# A minibinder against the TorA specific chaperone from Cohaesibacter

The binder covers a mostly helical surface of the Cohaesibacter TorA specific chaperone, where nonpolar and aromatic side chains lie among acidic residues and a few arginines. Helix 1 of the 83-residue binder runs across this surface, flanked by a loop, a strand and two more helices.

Target sequence: MNKPLSPNVSQDMVETHSPAEESAGNNEEADTRRAVIYRWLGSLFARELSPDMLAAYDTEEGQAFLDLLMETDETLFAELRRFVDPNEASAQAIDALGGDFSRLFLGAGGRHSAPPYQSAYEGEHGRLYGDATGRMTVVLRDLGMQLPDDFPEPADHISIQLDVMALLAQTASQEQQIAFIDTHLIPWLPAFAERCKAFDHNGFYAAASAALVAMIEIDRDRLEKSLDPKK

Starting binder sequence: MKKLNRREKMLAIIWFAVLILLMAMPKGGKAVKIANKPDGEKMDIEIDPSEFSDEKVKELAEKSKSMTPEEREKFLRKLEKKN

All structures and binding effects described here are computed predictions, not laboratory measurements. Each variant is made from the running best, initially the starting design, and compared with it. Residues belong to the binder unless labelled as the target's.

## Helix 1 and the loop after it

M10Q+F16Q is predicted to bind much worse. In the starting design, M10 rests against target E29, and F16 sits among target A56, Y57, E61, G62 and F65. The variant has no reliably modelled position on the target. A polar amide is probably a poor substitute for a ring in this aromatic pocket, though M10Q may share the blame.

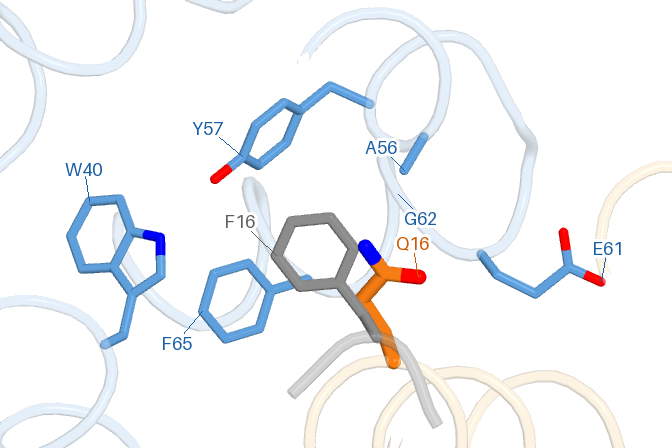
F16Q beside target W40, Y57 and F65, with the old side chain in gray, the new one in orange and target residues in blue. The close-ups each come from a single predicted structure, whose polar contacts are dashed; the text counts only contacts that most of the models share.

A12N+G28H is also predicted to bind much worse. A12 lies against target E61, while the backbone of loop residue G28 hydrogen bonds to target D149 and D150. Both mutations enlarge small residues close to the target, so crowding is plausible, but the variant's placement is too uncertain to show it.

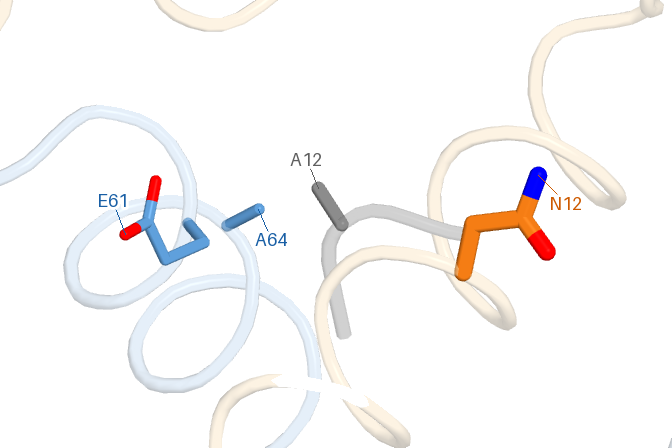
A12N near target E61 and A64, with the variant laid onto the earlier design's pose.

With M23L+P49A, predicted binding is far worse. M23 touches target D52 and M53 and makes a backbone hydrogen bond to target R47, whereas P49 has no consistent target contact. No dependable complex emerges. Branched leucine may fit less well than flexible methionine, or losing the proline may loosen a binder loop.

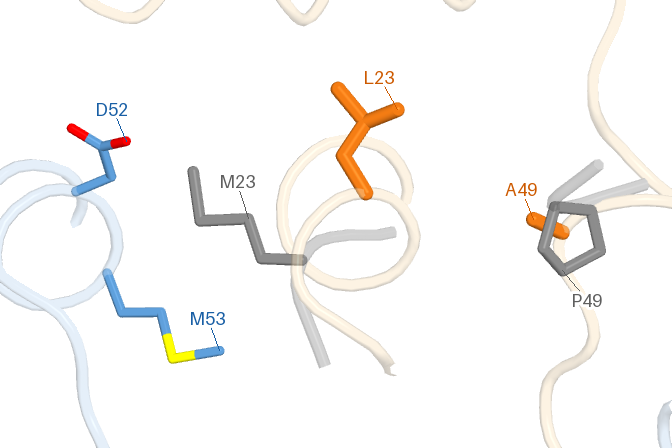
M23L+P49A laid onto the earlier design's pose, with target D52 and M53.

The variant F16R+S64K is predicted to bind much worse. It replaces the ring in the aromatic pocket and the helix 2 serine that hydrogen bonds to target E61, and its own contacts cannot be assigned with confidence. Positive charges might seem suited to an acidic target, but partly burying arginine is likely to be costly.

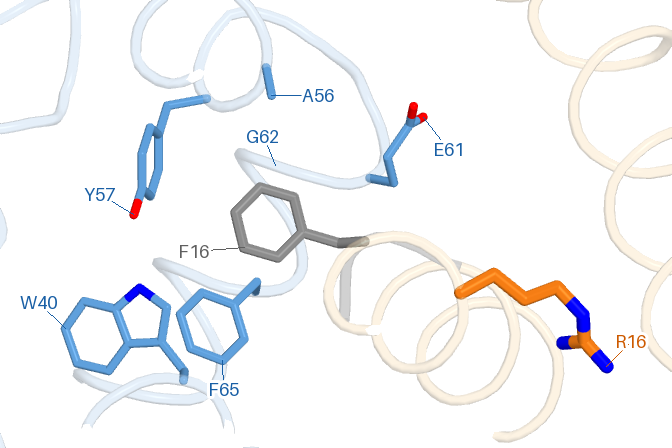
F16R laid onto the earlier design's pose, among target A56, Y57, E61 and F65.

## The strand beside target R39

F16H+K33D is predicted to bind worse. H16 keeps the neighbours of F16, and D33 in strand 1 keeps the backbone hydrogen bond to target R39. Elsewhere, I20 gains contact with target Y57, while I13 and A17 both lose target V36. That lost packing or the more polar ring could explain the decline.

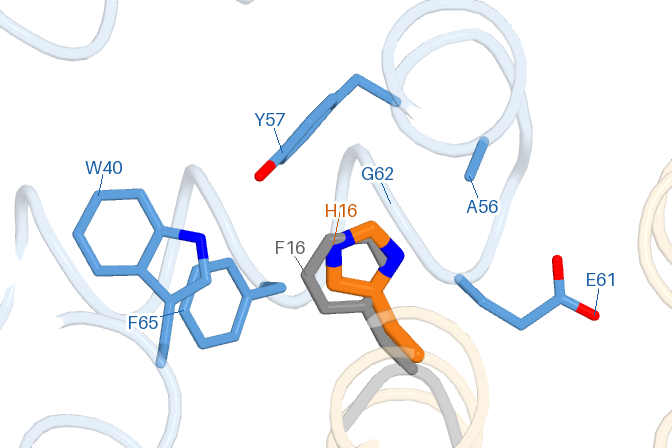
F16H surrounded by target W40, A56, Y57 and F65.

On its own, I34E is predicted to bind worse. I34 only grazes target R39, whereas glutamate forms a salt bridge with it. The binder shifts, gaining a salt bridge from K9 to target E71 and a backbone hydrogen bond from M25 to target R47, but losing the bond from the K33 backbone to target R39. The new pairings apparently do not repay the rearrangement or the cost of stripping water from a carboxylate.

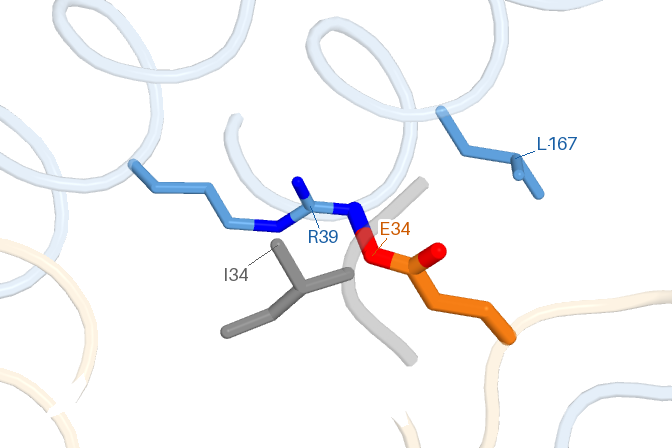
I34E with target R39 and L167, the old binder laid onto the new pose.

## The aromatic residues near target E61

W15F is predicted to bind better and becomes the running best. In helix 1, W15 both leans on target E61 and hydrogen bonds to it. Phenylalanine keeps only the packing, and K9 gains a salt bridge to target E71. The indole's hydrogen bond thus seems dispensable, and the smaller ring may let the helix settle more comfortably.

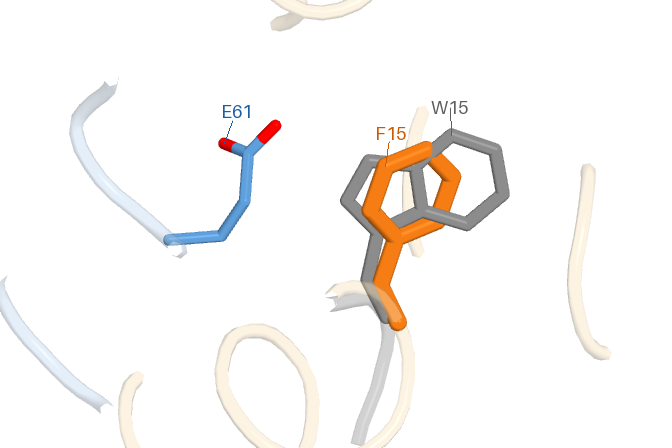
W15F next to target E61.

F16Y+A35T leaves predicted binding about the same, so it is not kept. Tyrosine meets the same pocket residues as phenylalanine, and T35 retains the backbone hydrogen bond to target Q170. K30 picks up target Q146 as I20 loses target M53. The pocket appears to accept a hydroxyl when the six-membered ring remains.

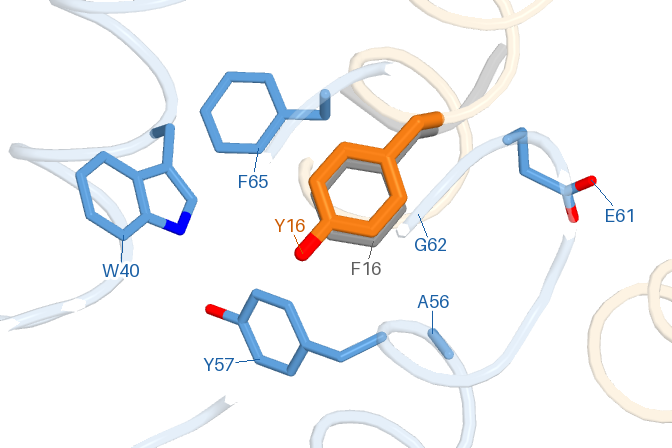
F16Y among target W40, Y57, G62 and F65.

For M10V+F16S, the prediction is much worse binding. In the running best, M10 only brushes target E29 and T32, while F16 fills the pocket. The variant cannot be placed reliably. Serine would leave most of the pocket empty, which makes F16S the likelier cause, although it is not tested alone.

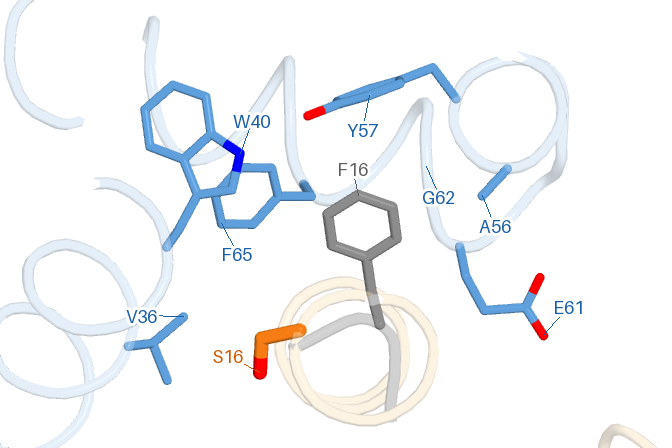
F16S with target V36, W40, Y57 and F65.

## The strand along target Q170

N36Q+S64Y is predicted to bind far worse. N36 makes only a glancing contact with target Q170, and S64 hydrogen bonds to target E61. There is no trustworthy arrangement from which to read new contacts. Tyrosine, like lysine earlier, may be too large for position 64, but each comes with a second mutation.

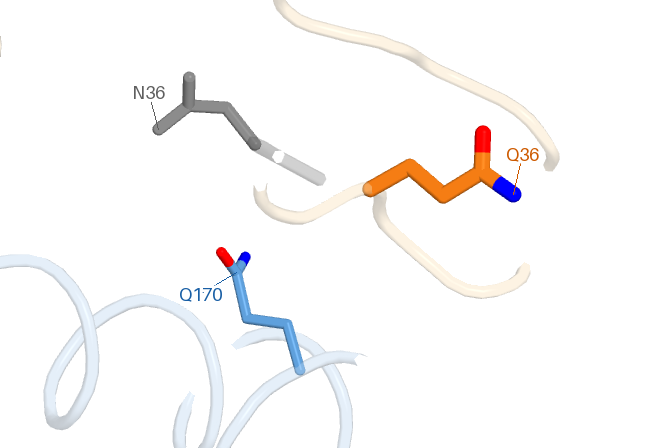
N36Q near target Q170, with the variant laid onto the earlier design's pose.

Predicted binding holds steady with I34Y, and the running best stays. Isoleucine here lies against target R39, and tyrosine reaches target V36 as well. There seems to be room for a ring, but the wider contact brings no evident benefit.

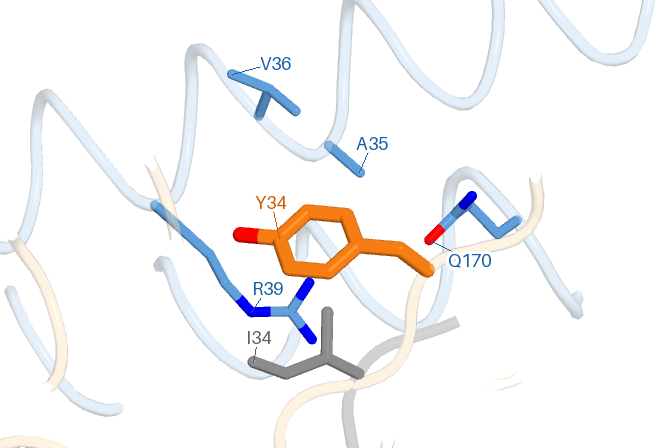
I34Y beside target V36, R39 and Q170, the old binder laid onto the new pose.

K33E+K37L is predicted to bind better, and both mutations are carried forward. K33 scarcely meets target R39, whereas E33 forms a salt bridge with it. Position 37 exchanges faint contacts with target E28, T32 and Q170 for a faint one with target E29. As the binder shifts, the backbone hydrogen bond to target Q170 passes from A35 to I34, which stops packing against target R39. The V32 backbone now bonds to that arginine, and N36 meets target E28. Removing a positive charge beside the arginine may help reseat the strand, though neither mutation can be credited alone.

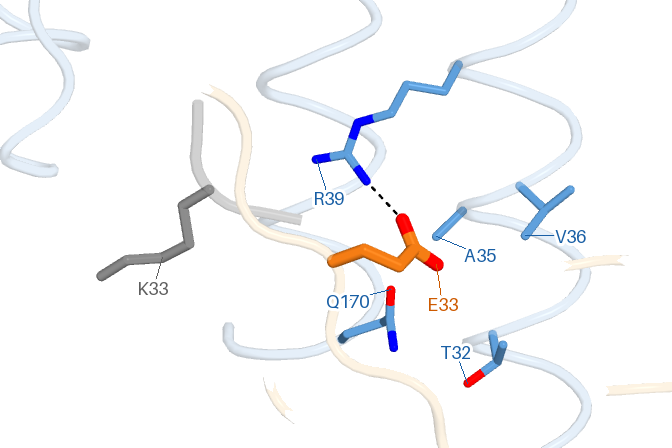
K33E with target T32, V36 and R39, the old binder laid onto the new pose.

Much worse binding is predicted for I34V+M67I. In the reseated strand, I34 rests on target Q170 and makes backbone hydrogen bonds to target T32 and Q170, while loop residue M67 just reaches target E60. The variant's binding mode is unresolved. Valine may support the strand less well, but the contacts do not explain so large a drop.

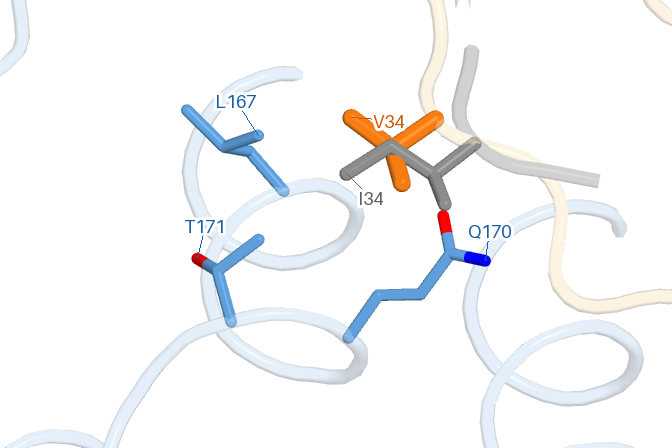
I34V near target L167, Q170 and T171.

## The acidic rim at target D52, E60 and E61

K2Y+S64A is predicted to bind about as well as the running best and is set aside. Position 2 loses a marginal contact with target E60. Alanine gives up the serine's hydrogen bond and only skims target T59 and E61. Small size may therefore matter more at position 64 than the hydroxyl does.

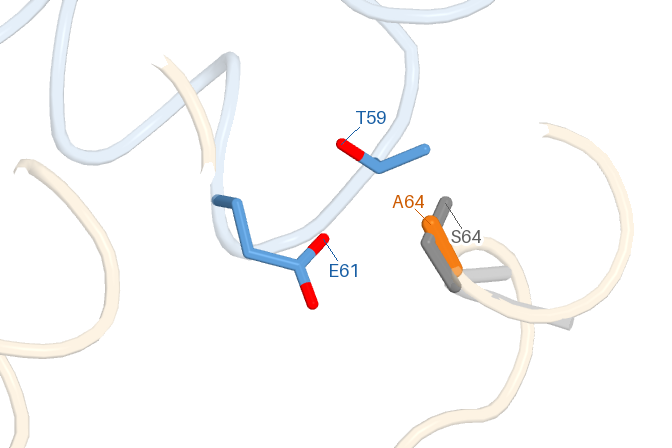
S64A beside target T59 and E61.

A12I+K42R makes no clear difference to predicted binding and is not retained. I12 touches target E60 in addition to target E61, while position 42 loses its slight contact with target E28. Packing also disappears between L4 and target E60, A17 and target V36, and R72 and target E61, perhaps offsetting the gain. Since a larger residue fits at position 12, bulk there is unlikely to explain the A12N+G28H result.

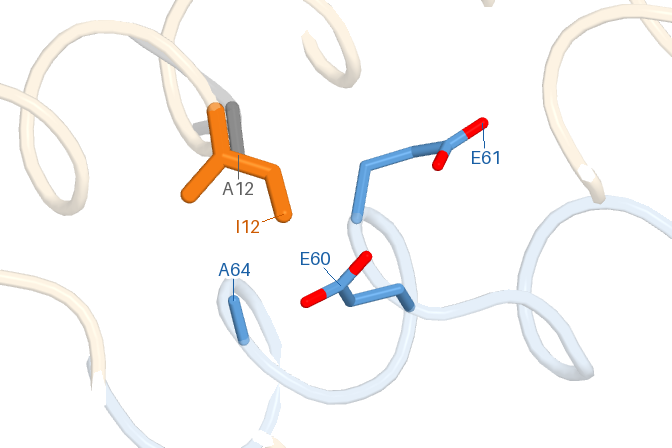
A12I against target E60, E61 and A64.

The variant E33L+A61L is predicted to bind better, making it the running best. L33 trades the salt bridge with target R39 for nonpolar contact with target V36. In helix 2, where A61 has no lasting contact, leucine reaches target D52, A55 and A56, and nearby K58 gains a salt bridge to target D52. Either leucine could help by burying more surface. The result also suggests that position 33 does not need a negative charge.

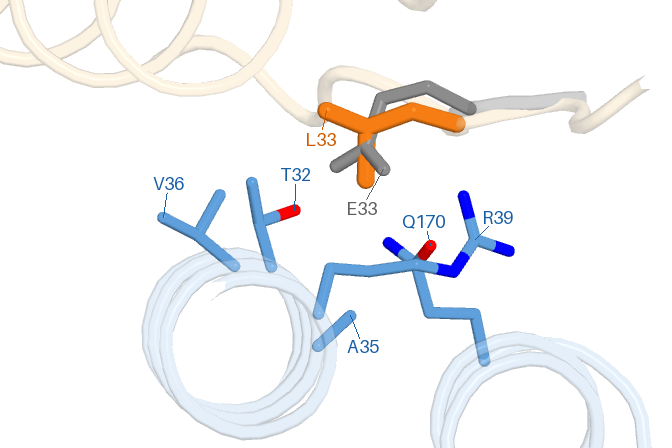
E33L among target T32, A35, V36 and R39.

## The surfaces around target F151 and V36

K27M+G28I is predicted to bind much worse. Both original loop residues touch the target only lightly. M27 now lies on target P148 and F151, and I28 on target D163, but the binder moves, pulling P26 off target F151 and P152 and L21 off target R39. Both variants that replace G28 fare badly, hinting that the loop relies on glycine's small size or backbone freedom.

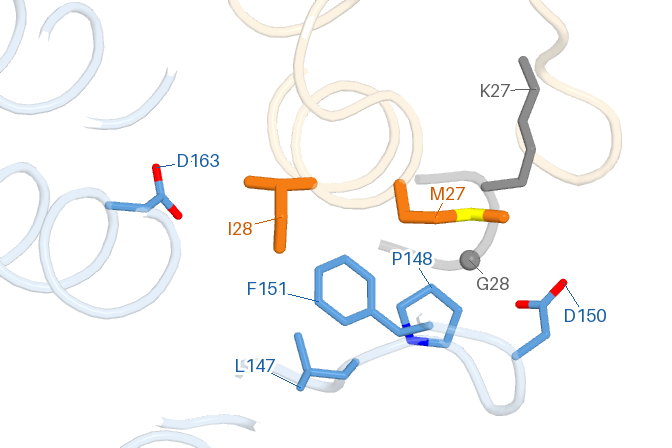
K27M+G28I with target P148, F151 and D163, the old binder laid onto the new pose.

With A17I, predicted binding is essentially unchanged, and alanine stays. Isoleucine extends this helix 1 contact from target V36 to target R39 and W40, while the hydrogen bond from S64 to target E61 is lost. The extra bulk appears to be tolerated without a net gain.

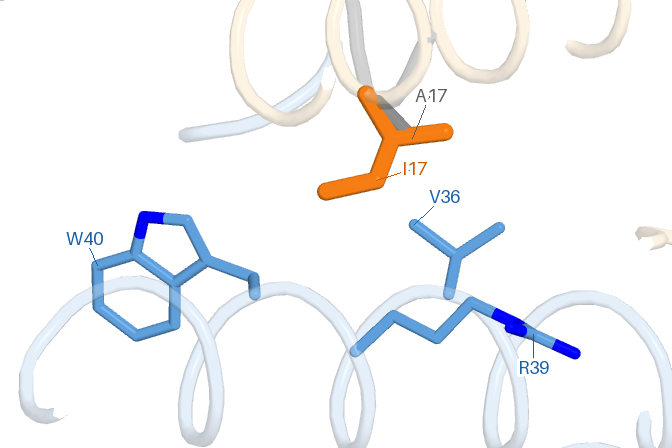
A17I facing target V36, R39 and W40.

## The whole interface

The best design overall is the E33L+A61L variant. It differs from the start by W15F+K33L+K37L+A61L and is predicted to bind much better, with a confidently modelled interface.

Final binder sequence: MKKLNRREKMLAIIFFAVLILLMAMPKGGKAVLIANLPDGEKMDIEIDPSEFSDEKVKELLEKSKSMTPEEREKFLRKLEKKN

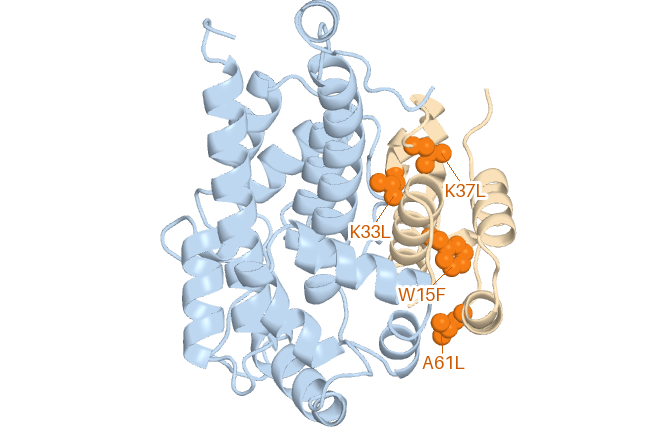
The final complex, with the target in pale blue, the binder in pale orange and side chains that differ from the start as orange spheres.

The predictions favor a nonpolar face on helix 1, with I13 against target V36, A64, F65 and L68, and phenylalanine or tyrosine at position 16 beside target Y57 and F65. They prefer phenylalanine to tryptophan at position 15, and the best design keeps M23 against target D52 and M53. Leucines at positions 33 and 61, tested together, extend the packing to either side. Strand 1 is held by backbone hydrogen bonds to target T32, R39 and Q170, with isoleucine a good fit at position 34, while R6, K58 and R72 pair with the target's acidic edges.

The predictions argue against glutamate at position 34 and, on evidence from paired mutations, against small, polar or charged replacements for the F16 ring, large residues at position 64 and replacing G28. They favor added contact that preserves the existing packing of helix 1 and its loop, since an extra salt bridge or a larger side chain is not enough by itself.